# Side-chain replacements in an antibody Fv against a Paenibacillus protein

Target, the Rv2525c-like glycoside hydrolase-like domain-containing protein of Paenibacillus athensensis (possibly one domain of it): MRMAVGLDSSVNLERVIKQIVQEGYHFAGRYYCQTDHPKLLTPSEARAISAAGVYIVALWKNGYPSSSGYFTYHTGLEDAQMAYNYAKMIIGQPAATPIYFAVDYDAPLEDARGCISEYFRGIVEGIKAATERHGVQYDIGIYGSASVCETVMNQFTDITYAWLSASPGWSDSREFEKWNLKQGPGTTVSGIDIETVVSNGNGGGFKIG

Starting Fv: VH: QVQLQESGAEVMKPGASVKISCKATGYNFTFYSMEWVKQRPGHGLEWIGEIYPQSGITYYNEKFKGKATFTADTSSNTAYMQLSSLTSEDSAVYYCARLLKVEDYWGQGTTLTVSS VL: DIELTQSPATLSVTPGDSVSLSCRASQSVSVLLHWYQQKSHESPRLLIKYAKYLESGIPSRFSGSGSGTDFTLSINSVETEDFGMYFCQQDLKYPDTFGGGTKLEIK

Backbone model:
Amino acid sequence: MRMAVGLDSSVNLERVIKQIVQEGYHFAGRYYCQTDHPKLLTPSEARAISAAGVYIVALWKNGYPSSSGYFTYHTGLEDAQMAYNYAKMIIGQPAATPIYFAVDYDAPLEDARGCISEYFRGIVEGIKAATERHGVQYDIGIYGSASVCETVMNQFTDITYAWLSASPGWSDSREFEKWNLKQGPGTTVSGIDIETVVSNGNGGGFKIG
Amino acid sequence: QVQLQESGAEVMKPGASVKISCKATGYNFTFYSMEWVKQRPGHGLEWIGEIYPQSGITYYNEKFKGKATFTADTSSNTAYMQLSSLTSEDSAVYYCARLLKVEDYWGQGTTLTVSS
Amino acid sequence: DIELTQSPATLSVTPGDSVSLSCRASQSVSVLLHWYQQKSHESPRLLIKYAKYLESGIPSRFSGSGSGTDFTLSINSVETEDFGMYFCQQDLKYPDTFGGGTKLEIK
């Protein structure tokens, strides 16, 4: 099995991309979001990462997907439309690559089967609608605990990528083996805090250009 | 606070061209499309098309291809719609709008009157 | 193009009445059907998005339902400020289209 090592970052990587390559990272998880937040992947940054030979993995994280109140069918529809629009129209993300959607808390099973499943039903429908309108297909991923990823992916065949969180104390299904990305320990690169990430070789990274 | 401010009313002769502006404030202009809508009494609301200011990519309703031309100036956060070869059927109120349904915003409307 | 047919064209009611407005699409628009209100000399105002979800600041007397081709906007106990035009709109497929509208007027 060919495992690849990358990172995820809430900070623009343009000025440190050479150091990232030098330290052996093959891909970078970066954020899509609604507002001009510092974490947002920019078109200039995406071109710089790609030109350096590093793959991009897109994670939608808008607002605070860190409690049950965030997750509704309606928010799923909105998040899907906005993530798709940013991916296609702003970044130029290529077809047949995933957008991951974050569940950023240790959700109990009732949330995973309830509000979080309703949210992902909205995601699936929203991505389908945007695909019909714009003609580019993106795969759907989920970031979260092993329990959440397993529960939601079992409910929706359209959700085909899993990114496991490494947050301490979260529920961990050691039997869940269908992950694509697995978050590792935090560290720094040129003074920037990052999380290391391991790929199973099919994390869904893309390049621009 | 998001605001879309359109240029003022226009009175034009048939065959002329007009350029309507829409200045956006209160959000990142390059993150959203700007859409244009025509409203005439008895004809309801008609979607003209949209522009993505970041890329310059446009989508036009086929009814308005050759009639409407969209541009955007990201340095001034202003979208423009030019209407060419005006006829009396172009007399309408024209709105710019941001319609991604997360939060909709509409300009105040620009009244165009085309008369001889 | 996806044609949206609204009925009735005009609906005359007394404040306090409850009403339903219909929008029918010529082909499925999934849940990408939205409702707008427009009062005289004003820009359209989004009321309901994705068939059933209220836009921020819209009173709870408004509700929406439906999916696919048949959609309904309901107003429970009409208030005097509710009189005006109501339009449905789809944005599933280019070009976006609007219904012809329903005028809600005082009886």

H: and L: mark the binder's heavy and light chains, and unprefixed residues are the target's. Numbering is sequential along each chain. All structures and outcomes here are computational predictions, plausible but not measured in any experiment.

The site is mostly helical. The heavy chain covers the Gln34 to Asp36 loop and the helix bearing Met82, Tyr86 and Met89. The light chain meets His74, Leu77 and Glu78, and another helix from Ala129 to His134.

## H:Tyr52 to Leu

With Leu in place of H:Tyr52, the mutant scores far below the starting design. The tyrosine, in CDR-H2, hydrogen-bonds to Asn85 and lies against Met89. Leucine has neither ring nor hydroxyl, and the complex cannot be modelled reliably.

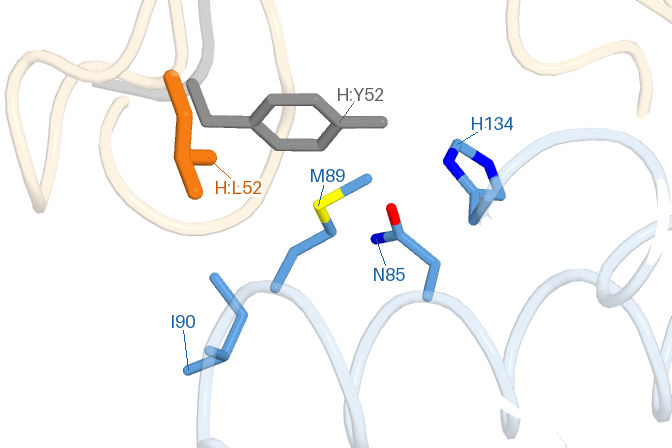
H:Tyr52 to Leu, with the old side chain gray, the new one orange, and target residues including Asn85 and Met89 blue. Each close-up shows one of several predicted models, with close polar atoms joined by dashes; the text counts only contacts that most of the models share.

## H:Tyr52 to Phe, L:Val31 to Ile, L:Tyr94 to Phe

These three conservative replacements sharply decrease predicted affinity, leaving the binding mode uncertain. Both tyrosines lose their hydroxyls, including the one bonded to Asn85, and the side chain facing Leu77 grows. Their effects cannot be separated here.

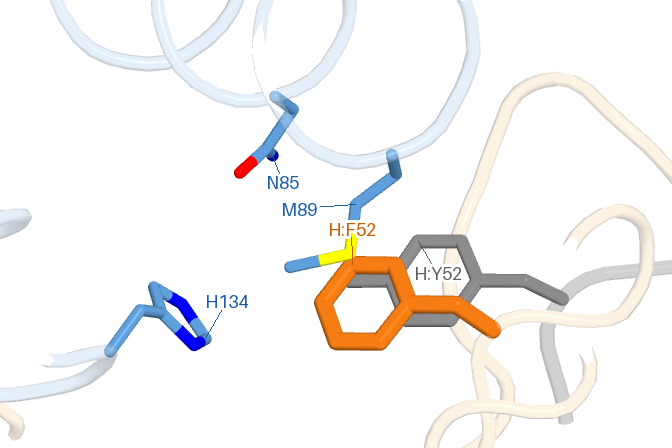
H:Tyr52 to Phe, beside Asn85, Met89 and His134.

## H:Tyr32 to Gln, H:Tyr52 to Leu, L:Tyr94 to Gln

Replacing these three tyrosines puts the mutant far behind in the prediction, with no dependable placement. Originally H:Tyr32 bonds to the Gln34 backbone, and L:Tyr94 rests on Arg133 and His134. H:Leu52, damaging alone, may be explanation enough.

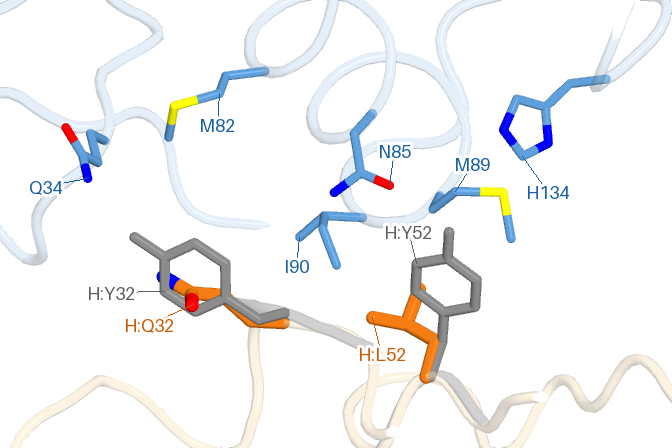
H:Tyr52 to Leu and H:Tyr32 to Gln, overlaid on the earlier pose near Gln34, Asn85 and Met89.

## H:Phe31 to Ala

Trimming H:Phe31 to Ala is expected to hurt greatly. The CDR-H1 ring nestles among Thr35, Asp36, Leu40 and Tyr86, whereas alanine makes no lasting contact and probably leaves a gap. The bond from H:Tyr52 to Asn85 also goes, although H:Gln54 now meets Ile90.

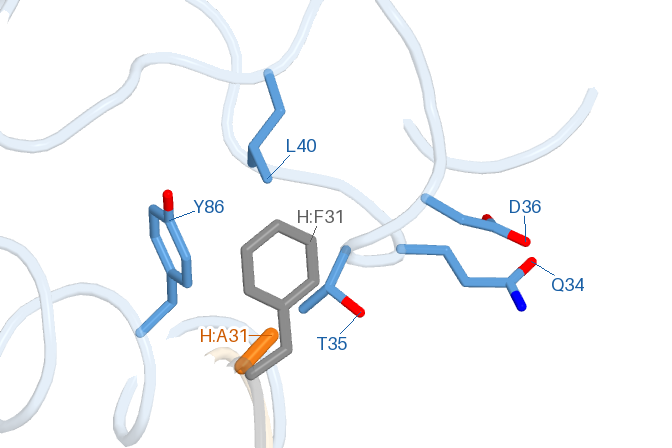
H:Phe31 to Ala, among Thr35, Asp36, Leu40 and Tyr86.

## L:Leu32 to Gln

Changing L:Leu32 to Gln increases predicted affinity, and this becomes the best design so far. The CDR-L1 glutamine keeps leucine's contact with Ala129, while H:Gln54 gains contact with Ile90 and H:Leu100 with Gln81. An amide may suit the polar surroundings of Gln81 better than a hydrocarbon does.

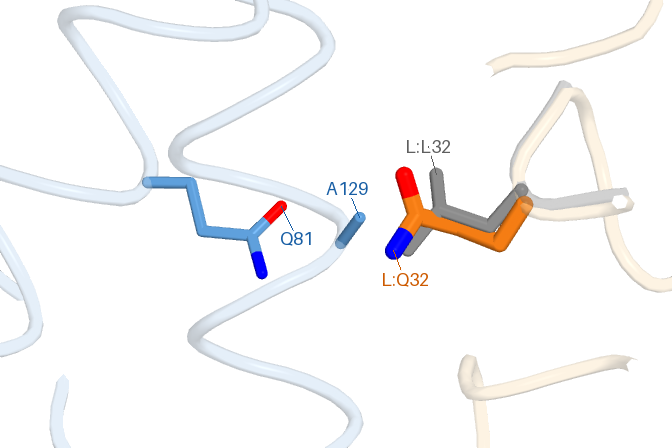
L:Leu32 to Gln, near Gln81 and Ala129.

## H:Tyr52 to Ser, L:Tyr53 to Phe, L:Asp96 to His

Added to the L:Gln32 design, this trio scores far below it and yields no trustworthy complex. Serine is probably too short to cover Met89, and histidine cannot reproduce aspartate's salt bridge to Arg133. Phenylalanine preserves the ring that met Tyr73 and His74, so it seems the mildest change.

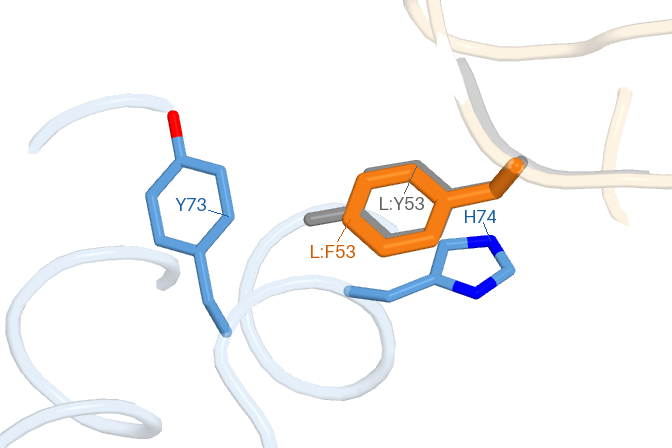
L:Tyr53 to Phe, overlaid on the earlier pose beside Tyr73 and His74.

## L:Tyr94 to Phe

The mutant with only L:Tyr94 changed to Phe is predicted to bind worse. In CDR-L3, tyrosine leans on Arg133 and His134, but phenylalanine merely grazes Arg133, suggesting that a polar group helps seat the ring. A new bond from H:Ser55 to the Met89 backbone does not compensate.

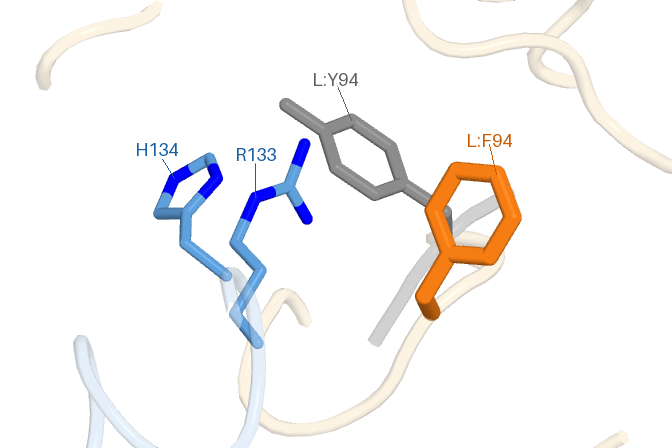
L:Tyr94 to Phe, next to Arg133 and His134.

## H:Phe31 to Leu, H:Tyr52 to Lys, L:Asp96 to Val

Predicted affinity decreases steeply with this combination, and the Fv's position becomes unclear. The rings against Tyr86 and Met89 disappear along with a negative charge facing Arg133. Any of these losses could contribute.

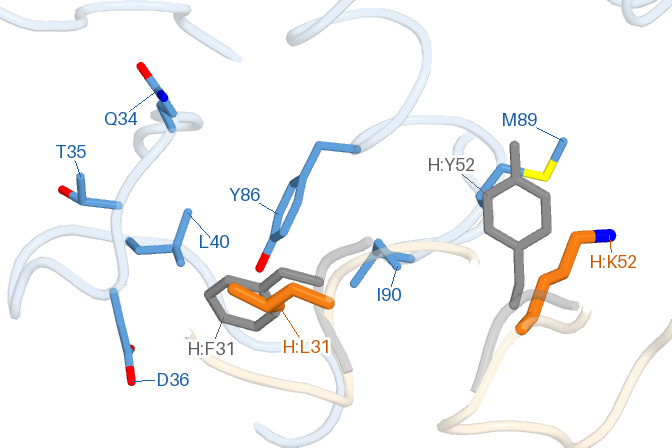
H:Phe31 to Leu and H:Tyr52 to Lys, overlaid on the earlier pose near Leu40, Tyr86 and Met89.

## H:Gln54 to Lys

H:Gln54 to Lys comes out far behind in the prediction, without a convincing bound arrangement. The glutamine sits against Pro43 and Ile90, a nonpolar patch that plausibly tolerates a neutral amide better than a charge.

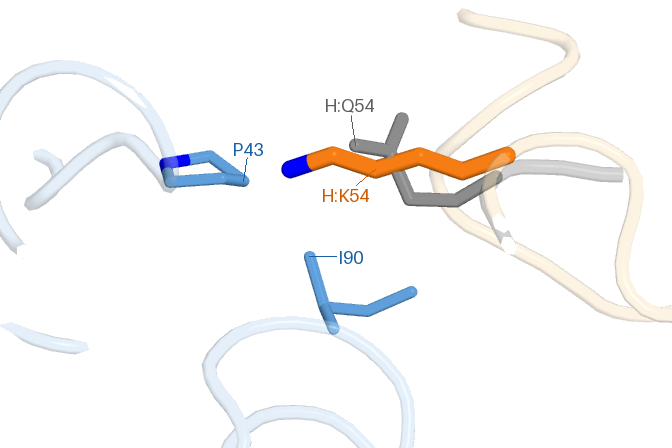
H:Gln54 to Lys, overlaid on the earlier pose by Pro43 and Ile90.

## L:Tyr50 to Ser, L:Asp91 to Gln, L:Tyr94 to His

Together these replacements score below the best design so far. L:Tyr50 covers Leu77 and bonds to Gln81, while serine only brushes Leu77. L:Gln91 keeps its backbone bond to Arg133, and L:His94 bonds to that arginine but leaves His134. H:Asn28 also loses its bond to Asp36. The missing L:Tyr50 ring is a likely but unisolated cause.

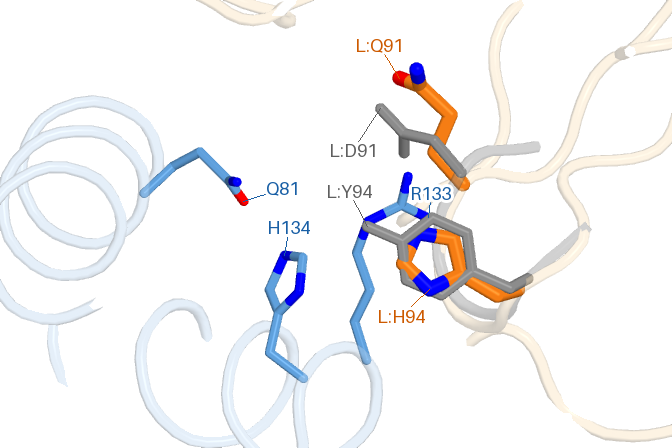
L:Tyr94 to His and L:Asp91 to Gln, with Gln81, Arg133 and His134.

## H:Ser55 to Ala, L:Tyr53 to Ile, L:Tyr94 to His

This set leaves predicted affinity about unchanged and is not kept. Alanine, like serine, hardly reaches Met89, and isoleucine retains His74 but not Tyr73. Histidine again bonds to Arg133, while H:Tyr59 takes over contact with His134 and L:Ser30 loses a bond to Glu125. Gains and losses may cancel.

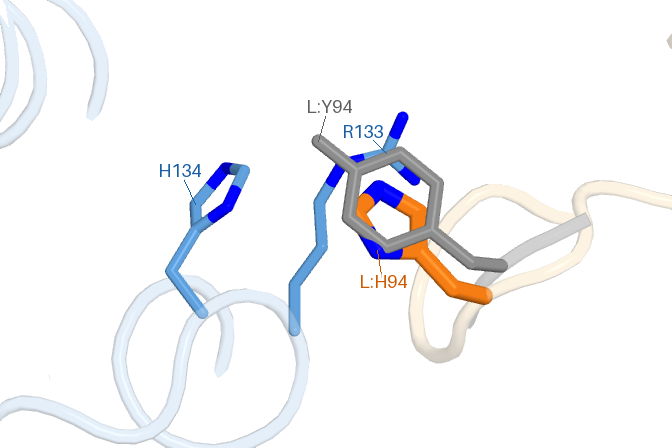
L:Tyr94 to His, beside Arg133 and His134.

## H:Phe31 to Trp, H:Tyr32 to Asn, L:Tyr50 to Val

With these three aromatics replaced, the mutant is predicted to bind far worse, and no clear docking emerges. Tryptophan may crowd the space by Leu40 and Tyr86, asparagine may fall short of Gln34, and valine cannot hydrogen-bond to Gln81.

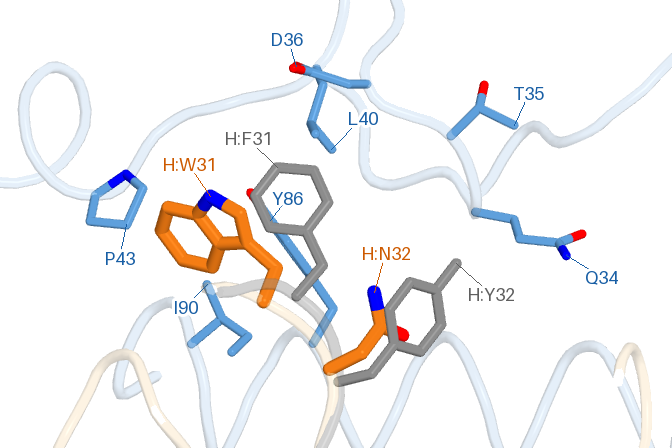
H:Phe31 to Trp and H:Tyr32 to Asn, overlaid on the earlier pose near Gln34, Leu40 and Tyr86.

## H:Thr30 to Val, H:Val102 to Ala, L:Val31 to Thr

These replacements are expected to hurt badly. H:Val30 stays at the fringe of Ile90, as threonine was. In CDR-H3, alanine touches Glu78 instead of Met82, which H:Leu100 now meets. L:Thr31 only skims Leu77 and Tyr73, and the bond from L:Ser30 to Glu125 goes. Poorer nonpolar contact where the two valines stood may be responsible.

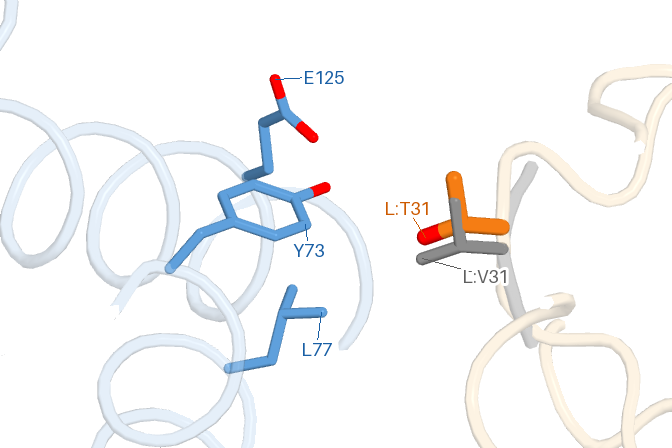
L:Val31 to Thr, near Tyr73, Leu77 and Glu125.

## H:Ser55 to Asn

H:Ser55 to Asn scores about level with the best design so far and is not carried forward. Asparagine turns a glancing contact with Met89 into a hydrogen bond to its backbone, perhaps gaining little over bonding to water.

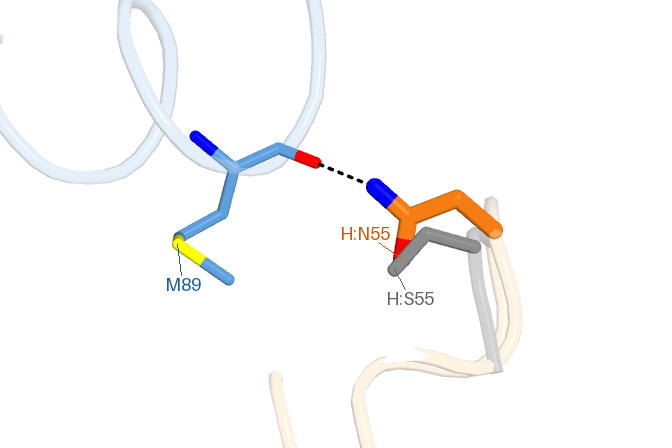
H:Ser55 to Asn, beside Met89.

## H:Phe29 to Tyr, H:Thr30 to Pro, L:Asp96 to Thr

This mutant comes out ahead in the prediction, and all three replacements are kept. H:Phe29 had no consistent contact, but tyrosine settles against Gln34, Thr35, Leu40 and Tyr86. H:Pro30 meets Asp36, while H:Phe31 moves from Asp36 toward Pro43 and Ile90, and H:Ser55 bonds to the Met89 backbone. H:Asn28 loses its earlier bond to Asp36, though their backbones are bonded.

Arg133 loses its salt bridges to L:Asp96 and H:Glu50 and instead hydrogen-bonds to L:Thr96. Broader coverage by CDR-H1 plausibly outweighs that loss, but no single replacement can be credited.

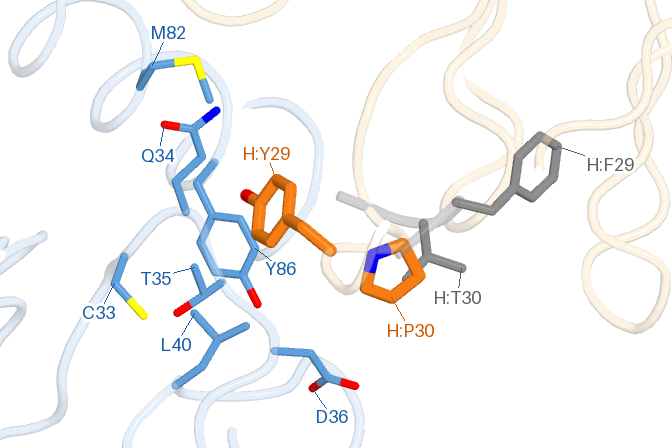
H:Phe29 to Tyr and H:Thr30 to Pro near Gln34, Asp36, Leu40 and Tyr86, with the old binder overlaid on the new pose.

## The resulting design

The best design overall carries H:Tyr29, H:Pro30, L:Gln32 and L:Thr96, and is predicted to bind far better than the start. Its interface is modelled with confidence and includes a hydrogen bond from L:Gln32 to Gln81.

Final Fv: VH: QVQLQESGAEVMKPGASVKISCKATGYNYPFYSMEWVKQRPGHGLEWIGEIYPQSGITYYNEKFKGKATFTADTSSNTAYMQLSSLTSEDSAVYYCARLLKVEDYWGQGTTLTVSS VL: DIELTQSPATLSVTPGDSVSLSCRASQSVSVQLHWYQQKSHESPRLLIKYAKYLESGIPSRFSGSGSGTDFTLSINSVETEDFGMYFCQQDLKYPTTFGGGTKLEIK

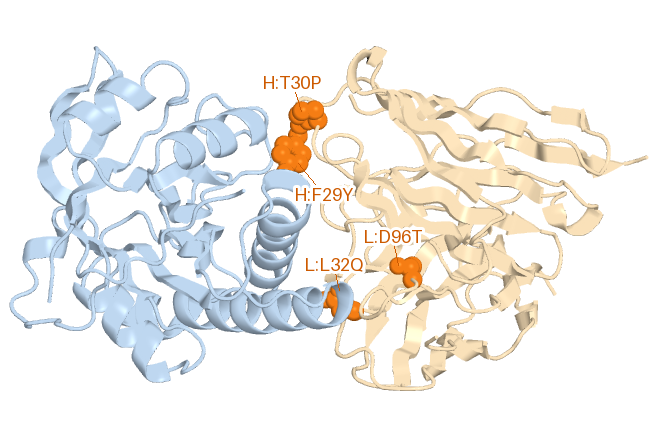
The whole complex, with the target pale blue, the binder pale orange and the side chains that differ from the start as orange spheres.

## What this target wants

The predictions favor aromatic coverage of Leu40 and Tyr86 by H:Phe31, joined by H:Tyr29 when introduced with H:Pro30 and L:Thr96. They favor tyrosine at H:52 against Met89, neutral glutamine over lysine at H:54, and glutamine over leucine at L:32. Near Arg133, a polar ring at L:94 appears preferable, while the charge at L:96 can be dispensable. Combined replacements suggest, less firmly, keeping L:Tyr50 and L:Val31 on Leu77 and H:Val102 on Met82.

The changes to avoid are shrinking H:Phe31, replacing H:Tyr52, placing lysine by Pro43 and Ile90, and removing the hydroxyl of L:Tyr94. An extra hydrogen bond at H:55 brings no clear predicted gain by itself.